# Designing a nanobody against an NTF2 family protein

The target is a nuclear transport factor 2 (NTF2) family protein from Actinomycetes, possibly one domain of it. The binding site combines strand residues, a helix and neighboring loops, and it presents aromatic, charged and backbone groups.

Target sequence: MSRGRSHTGGASHATRIAPRLSTERDLYRKKDSVTAHPAVQRAIDAANSGDTEGFLGSFTDEGAVDDWGREFRGREAIRSWSDEEFIGVDVSLAVTAVRQTGATVTVSADVGGRGFNGPSDFTFTVSGDRVSLMRITG

Starting nanobody: EVQLVESGGGLVQPGGSLRLSCAASDYLSSIRFIGWYRQAPGKGREFVAAILSSGSTTYADSVKGRFTISRDNSKNTVYLQMNSLRAEDTAVYYCAALTGTDLSKLYWGQGTQVTVSS

Co-folded model of the target and the binder:
Amino acid sequence: MSRGRSHTGGASHATRIAPRLSTERDLYRKKDSVTAHPAVQRAIDAANSGDTEGFLGSFTDEGAVDDWGREFRGREAIRSWSDEEFIGVDVSLAVTAVRQTGATVTVSADVGGRGFNGPSDFTFTVSGDRVSLMRITG
Amino acid sequence: EVQLVESGGGLVQPGGSLRLSCAASDYLSSIRFIGWYRQAPGKGREFVAAILSSGSTTYADSVKGRFTISRDNSKNTVYLQMNSLRAEDTAVYYCAALTGTDLSKLYWGQGTQVTVSS
Repeated sequence: MSRGRSHTGGASHATRIAPRLSTERDLYRKKDSVTAHPAVQRAIDAANSGDTEGFLGSFTDEGAVDDWGREFRGREAIRSWSDEEFIGVDVSLAVTAVRQTGATVTVSADVGGRGFNGPSDFTFTVSGDRVSLMRITG
Repeated sequence: EVQLVESGGGLVQPGGSLRLSCAASDYLSSIRFIGWYRQAPGKGREFVAAILSSGSTTYADSVKGRFTISRDNSKNTVYLQMNSLRAEDTAVYYCAALTGTDLSKLYWGQGTQVTVSS
């Protein structure tokens, strides 16, 4: 069972981190599982399930998507972009790597959907429990 | 691979107009979007305008109401009509395309210089 990544970090970092690596049995938690910041994981899960309202709710009120420099700021702009170019074309995100630095989480994914496919990087900036920016590049 | 060739740059006075052209070697439904980026001296490249295969357009806030992107499918050519030009529009303008089959990179033209100066 894999959902791109669950929270199984072995240390207090990338996964649902527990500073409790006490036995070999704890080490058998899925090392290949990817734990993203909860807000980032919610956005990815919403996109993968076709849940537009959940995706939009993952953003702060002034949050934005930046798609190769094309900025869509605010819920209505993000909705319009998503309907035309993202969830509305049945996007799928198969996460291949996650890197986190401070408030920034970069998720590499193999993107699928109607009309386009390929690897992309999604760099999320988080603010509190929500995403303030999702930047898409290659 | 996609080859992109820009033309139409030049020197123009503030308030003037220019029309840039970008001829594409392979402008088909496989292009996710095609458009324009620009790079001013000492700055990074920034988005200007793009048009999707559907015909939908997107503009940077700094150019909305002044620039218009369009395309002529019979000529595989995209145009950028630039009106009410300002000194801050001075830059090398690059045509760029993102294909639907390789989301990892933009294909770039060689660039055309636009200079807005009295």

Residues are numbered sequentially along each chain, not by an antibody scheme. All structures and binding effects described here are computed, not measured.

At the start, the binder's CDR1 places R32 against target D67 and E85, and F33 against target W68 and R70. CDR2 meets target R70, F72, E84 and E85, while CDR3 reaches W68 and the stretch around N117. In the framework, Y37 hydrogen-bonds to the backbone of target W68, and F47 rests on target G69 and R70.

Each round makes replacements in the binder and compares the variant with the baseline, the best design so far.

## Contacts from CDR1 to CDR3

Round 1 tests S104A, removing the hydroxyl from a CDR3 serine that only grazes target W68, P119 and G138. The modelled interface deteriorates sharply, and no reliable pose emerges. Such light contacts do not explain so large an effect.

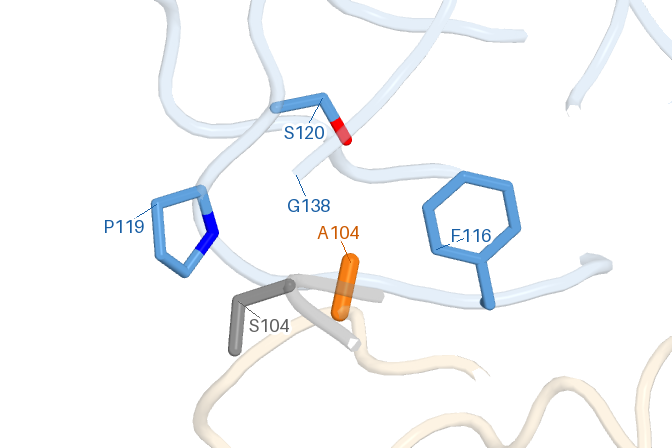
S104A near target F116, P119, S120 and G138, with the old side chain gray, the new one orange and target residues blue. The close-ups each come from a single predicted structure, whose polar contacts are dashed; only those that persist from model to model count as bonds in the text.

Round 2 makes R32Y/S54G. R32 forms salt bridges with target D67 and E85, though it also lies near the like-charged R70, and S54 hydrogen-bonds to target E84. Computed binding drops steeply, leaving the binder's position uncertain. Both replacements remove partners for acidic groups, so either could be responsible.

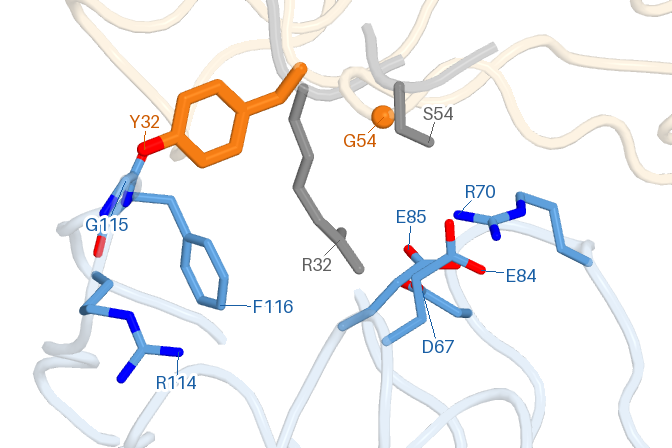
R32Y/S54G laid onto the baseline pose, near target D67, R70, E84 and E85.

In round 3, G100N/L103A alters CDR3, where G100 makes a backbone hydrogen bond with target N117 and L103 lies against target V111, F116, N117 and G118. The pair is predicted to be neutral and is not kept. N100 preserves the backbone bond. A103 no longer reaches V111, but it still meets F116 and G118 and adds its own backbone bond to N117, which may offset the lost packing.

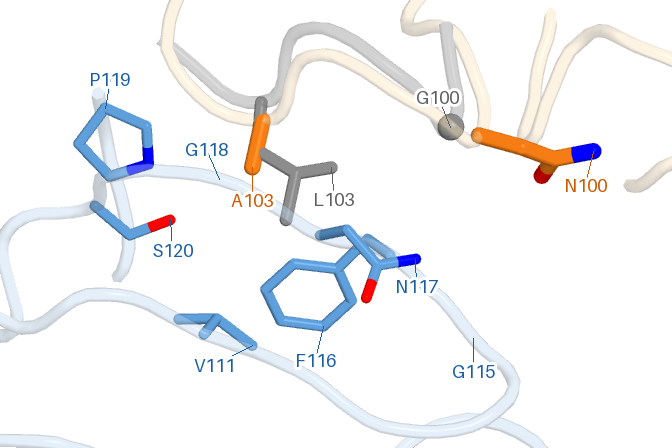
G100N/L103A beside target V111, F116, N117 and G118.

Round 4 combines F33M/S104G, changing the ring that rests on target W68 and R70 along with the lightly engaged serine. This is predicted to be strongly deleterious, with no dependable docking. Methionine lacks a flat aromatic face and glycine can loosen a loop, but the two effects cannot be separated here.

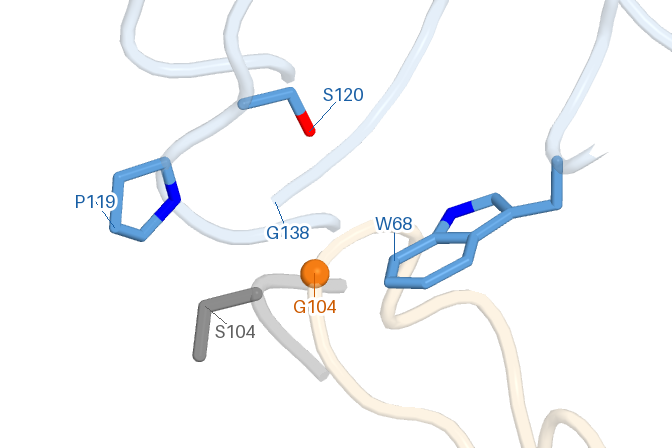
S104G near target W68, P119, S120 and G138.

L52Y/S104M, in round 5, enlarges both the leucine lying against target E84 and E85 and the serine near target P119. Predicted binding falls greatly, and the complex cannot be modelled with confidence. Crowding at either position is a possible cause.

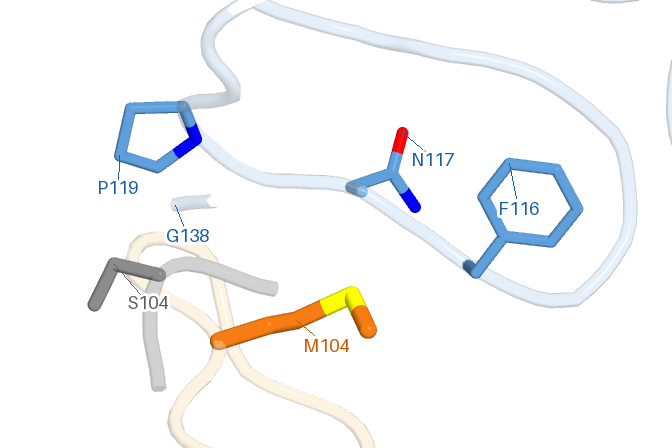
S104M laid onto the baseline pose, near target F116, N117, P119 and G138.

Round 6 introduces R32L/L106V at the arginine paired with target D67 and E85 and at a leucine covering target W68. The modelled interface deteriorates severely, again without a trustworthy pose. Leucine cannot form salt bridges, and the shorter valine may fall short of the tryptophan.

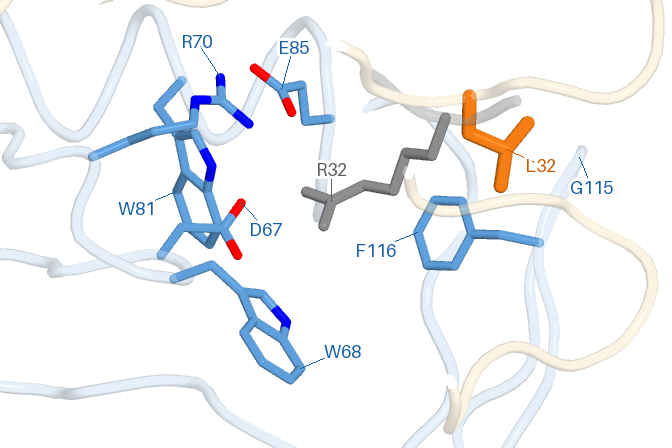
R32L laid onto the baseline pose, near target D67, W68, R70 and E85.

## CDR2 and the E84 and R70 surface

Round 7 applies S54L/G100L to residues that hydrogen-bond to target E84 and to the backbone of target N117, respectively. The pair is predicted to diminish binding greatly. L54 makes no lasting contact, and L100 merely brushes target G115, F116 and N117, without the backbone bond. Losing these polar links is the likely cost. Glycine itself does not seem essential at 100, since asparagine kept the bond in round 3.

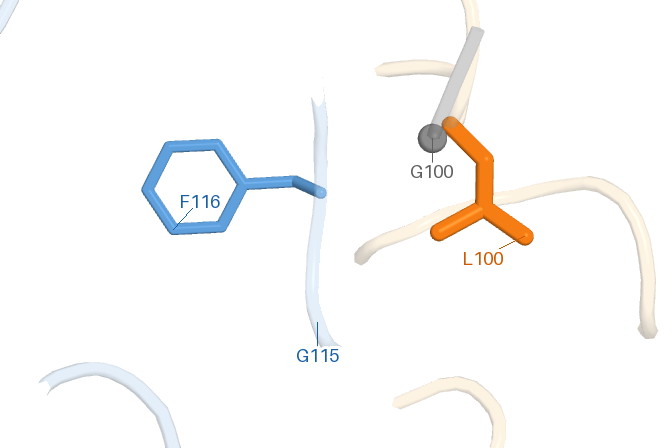
G100L beside target G115 and F116.

Round 8 tests T58R, replacing a threonine that hydrogen-bonds to target R70 and leans on target F72. Computed binding goes far down, and no convincing pose remains. A long, positive side chain next to R70 probably brings both repulsion and crowding.

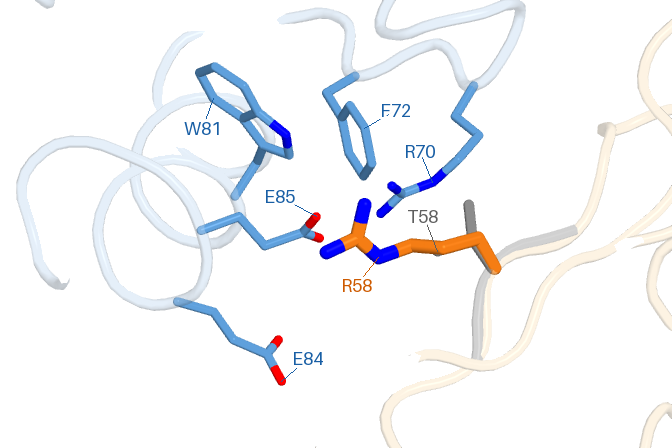
T58R laid onto the baseline pose, near target R70, F72, W81 and E85.

Round 9 pairs T58H/L103F, changing that same threonine and the leucine spanning target V111 and F116 through G118. The modelled interface deteriorates. H58 retains the bond to R70 and the contact with F72, whereas F103 touches only F116. This points toward a poor fit for the rigid ring at 103, although neither replacement is tested alone.

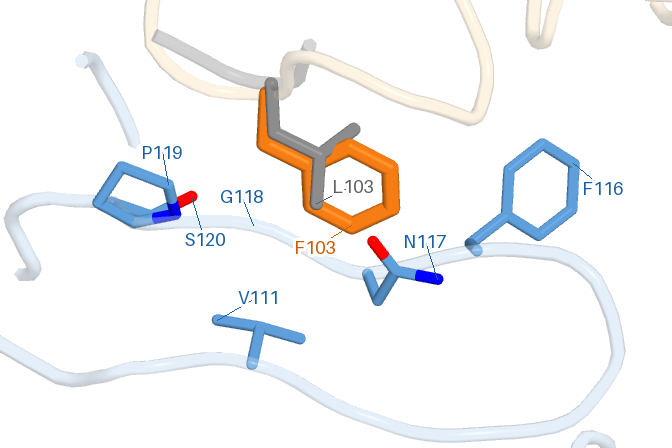
L103F near target V111, F116, N117 and G118.

In round 10, S56Q lengthens another serine that hydrogen-bonds to target E84. The replacement is predicted to be deleterious. Q56 lies against E84 without bonding to it, and binder L52 loses its contact with that glutamate. The longer side chain seems to be a poor geometric match despite being polar.

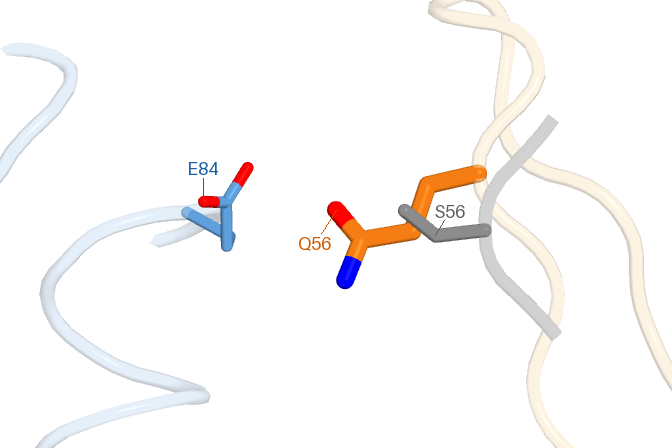
S56Q beside target E84.

Round 11 makes S56R/D102F, altering this partner of E84 and a CDR3 aspartate that skims target N117. Computed binding goes down markedly. R56 forms a salt bridge with E84, but binder S54 and L52 both lose their hold on it, and F102 only grazes target N117 through P119. Elsewhere, binder Y37 takes over from F47 on target G69, and S104 settles against target W68. The salt bridge may not repay the contacts it displaces, though F102 could share the blame.

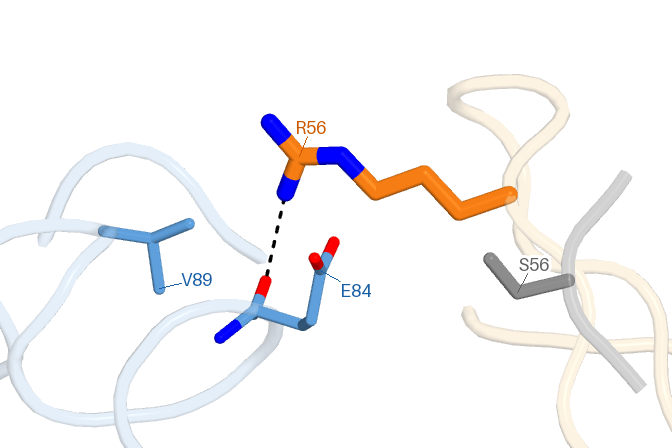
S56R near target E84 and V89.

All replacements so far are set aside, and the starting design remains the baseline.

## CDR3 and the flanking CDR2 serines

Round 12 tests K105Q, removing the charge from a CDR3 lysine in marginal contact with target W68. The modelled interface improves, and this variant becomes the baseline. Q105 touches W68 just as lightly, so its contacts do not account for the gain. In the new baseline, neighboring S104 rests against target P119.

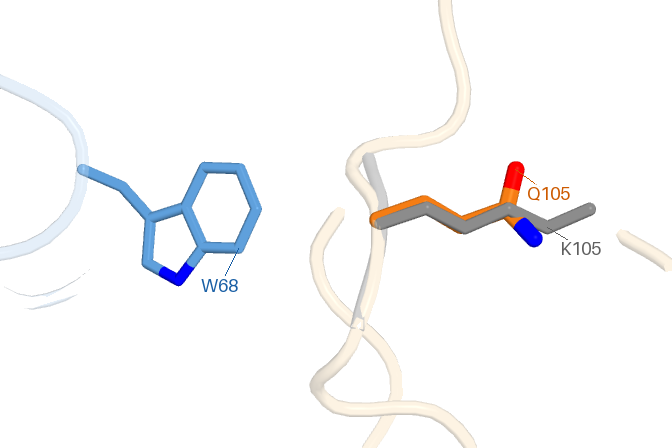
K105Q beside target W68.

Round 13 makes S54L/S56L, exchanging both serines that hydrogen-bond to target E84. The pair is predicted to diminish binding drastically, and the model finds no secure placement. Leucines offer the carboxylate no hydrogen bonds and may shield it from water.

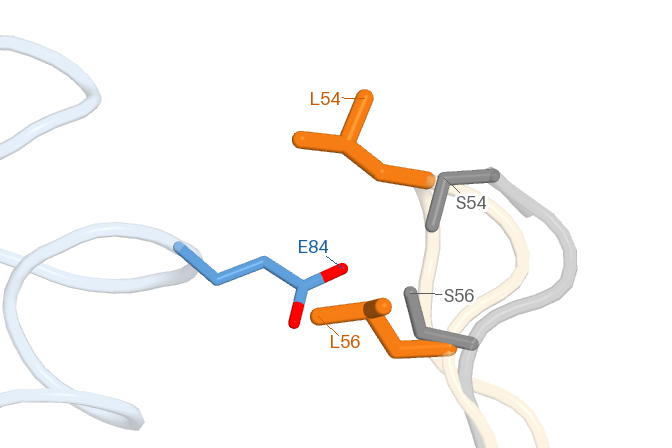
S54L/S56L laid onto the baseline pose, around target E84.

In round 14, L103G/S104D changes the leucine against target V111 and F116 through G118, and the serine on target P119. Predicted binding declines steeply. The pose shifts, G103 makes no steady contact, and D104 only brushes target W68, P119, S120 and G138. Binder G100 also loses its backbone bond to target N117. Added flexibility, the new charge or both may unseat the loop.

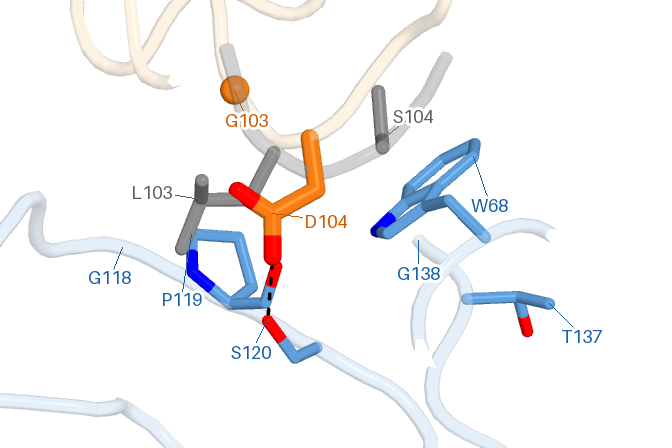
L103G/S104D with the old binder laid onto the new pose, near target W68, G118, P119, S120 and G138.

Round 15 combines L103I/L106F, replacing the leucines on the target's F116 patch and on its W68. This is predicted to be highly deleterious. F106 still meets W68, but the binder shifts and I103 is left without a steady partner. Binder R32 loses its salt bridge to target E85, and T58 leaves target F72. As in round 11, Y37 displaces F47 on target G69 and S104 meets W68. Shape appears to matter even among hydrophobic residues, whether the cause is isoleucine's branching or phenylalanine's bulk.

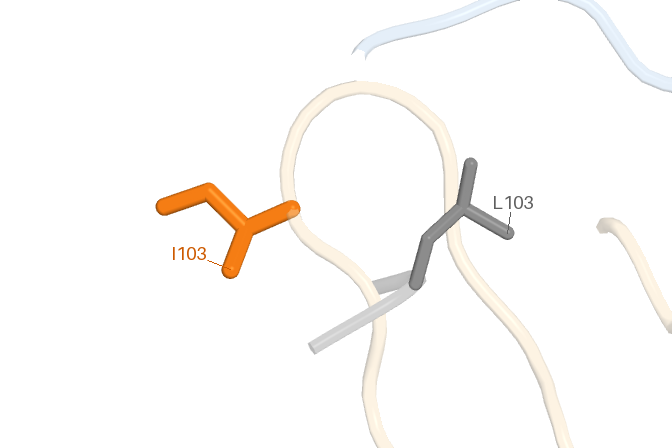
L103I with the old binder laid onto the new pose, with no target residue close enough to be drawn.

## Around R70, P119 and CDR1

Round 16 applies T58N/S104A to the K105Q baseline. T58 bonds to target R70 and touches target F72, while S104 rests on target P119. Computed binding goes up, and both replacements are carried forward. N58 keeps both of threonine's interactions, A104 lightly touches target W68, P119 and G138, and binder R32 loses its salt bridge to target E85.

These contacts do not explain the improvement, and neither replacement can take sole credit. S104A alone was strongly unfavorable in the round 1 prediction, so its effect seems to depend on the presence of Q105, N58 or both.

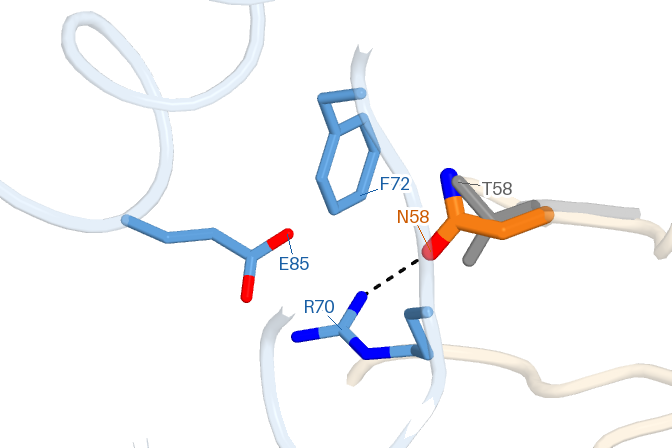
T58N beside target R70, F72 and E85.

Round 17 tests F33I, replacing the ring against target W68 and R70. The modelled interface deteriorates greatly, with no credible pose. This single change suggests that hydrophobicity is not enough here. A flat ring can pack against both tryptophan and arginine in a way that isoleucine cannot, which also fits the F33M variant of round 4.

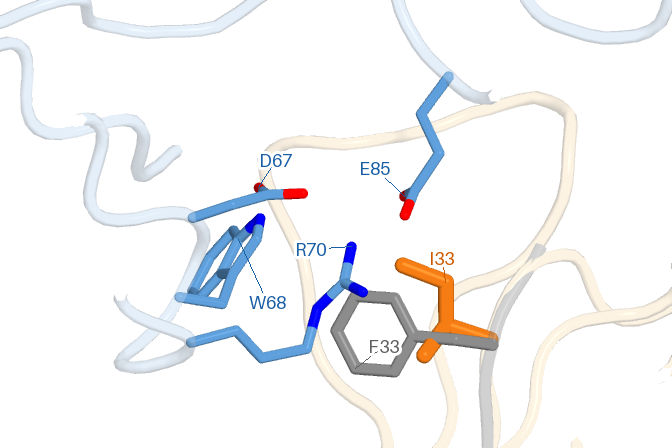
F33I laid onto the baseline pose, near target D67, W68, R70 and E85.

Round 18 makes S30R at a CDR1 position with no regular target contact. It is predicted to be neutral and is not adopted. R30 also stays clear of the target, which probably explains why the added charge matters so little.

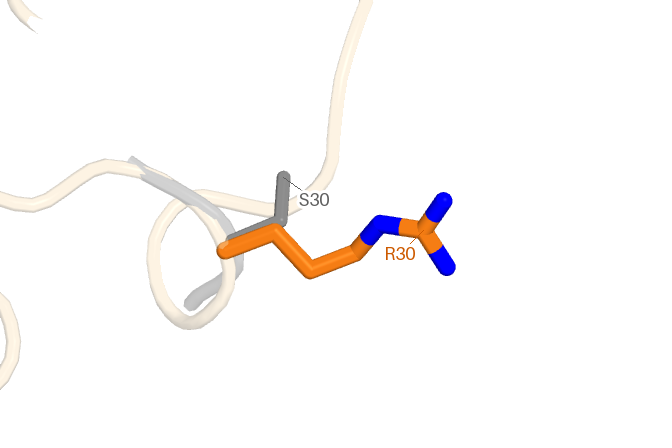
S30R, with no target residue close enough to be drawn.

## The resulting complex

The best design carries T58N/S104A/K105Q and is predicted to bind better than the starting nanobody, with a confidently modelled interface. Most original contacts persist, although binder R32 now hydrogen-bonds to the backbone of target E85 and lies against target F116 in place of its earlier salt bridges.

Final nanobody: EVQLVESGGGLVQPGGSLRLSCAASDYLSSIRFIGWYRQAPGKGREFVAAILSSGSTNYADSVKGRFTISRDNSKNTVYLQMNSLRAEDTAVYYCAALTGTDLAQLYWGQGTQVTVSS

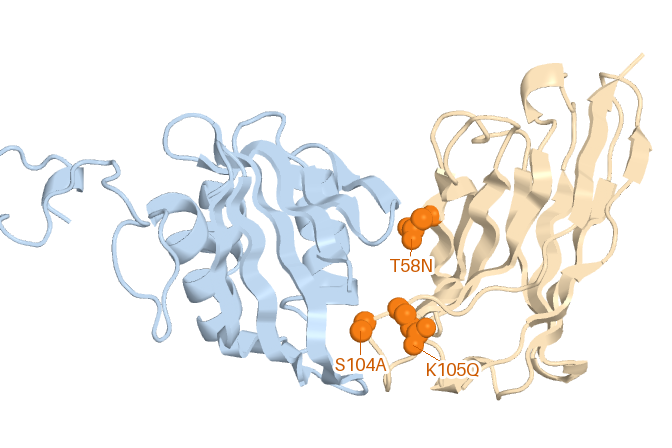
The whole final complex, with the target pale blue, the binder pale orange and side chains that differ from the start as orange spheres.

## What this target wants from a binder

Around target W68 and R70, the predictions favor an aromatic ring at binder position 33, supported by Y37, F47, L98 and L106. Position 58 suits a compact, neutral hydrogen-bonding residue such as asparagine or threonine, which can engage R70 while touching F72. Arginine there is best avoided.

At target E84 and E85, the models favor serines at binder positions 54 and 56, with leucine at 52. Longer or hydrophobic substitutes for the serines fare poorly, even in a variant that gains a salt bridge. R32 is worth keeping, although it was only replaced alongside other residues.

Along the target's F116 to G118 stretch, the predictions favor a CDR3 that preserves the backbone bond from position 100 to N117. Leucine fits at 103, and alanine is tolerated together with N100, whereas variants bearing glycine, isoleucine or phenylalanine there lose contact. Glutamine is preferred over lysine at 105, and alanine at 104 is supported only in the company of N58 and Q105. These lightly engaged positions can shift computed binding considerably, so replacements there are best judged in the full sequence that will carry them.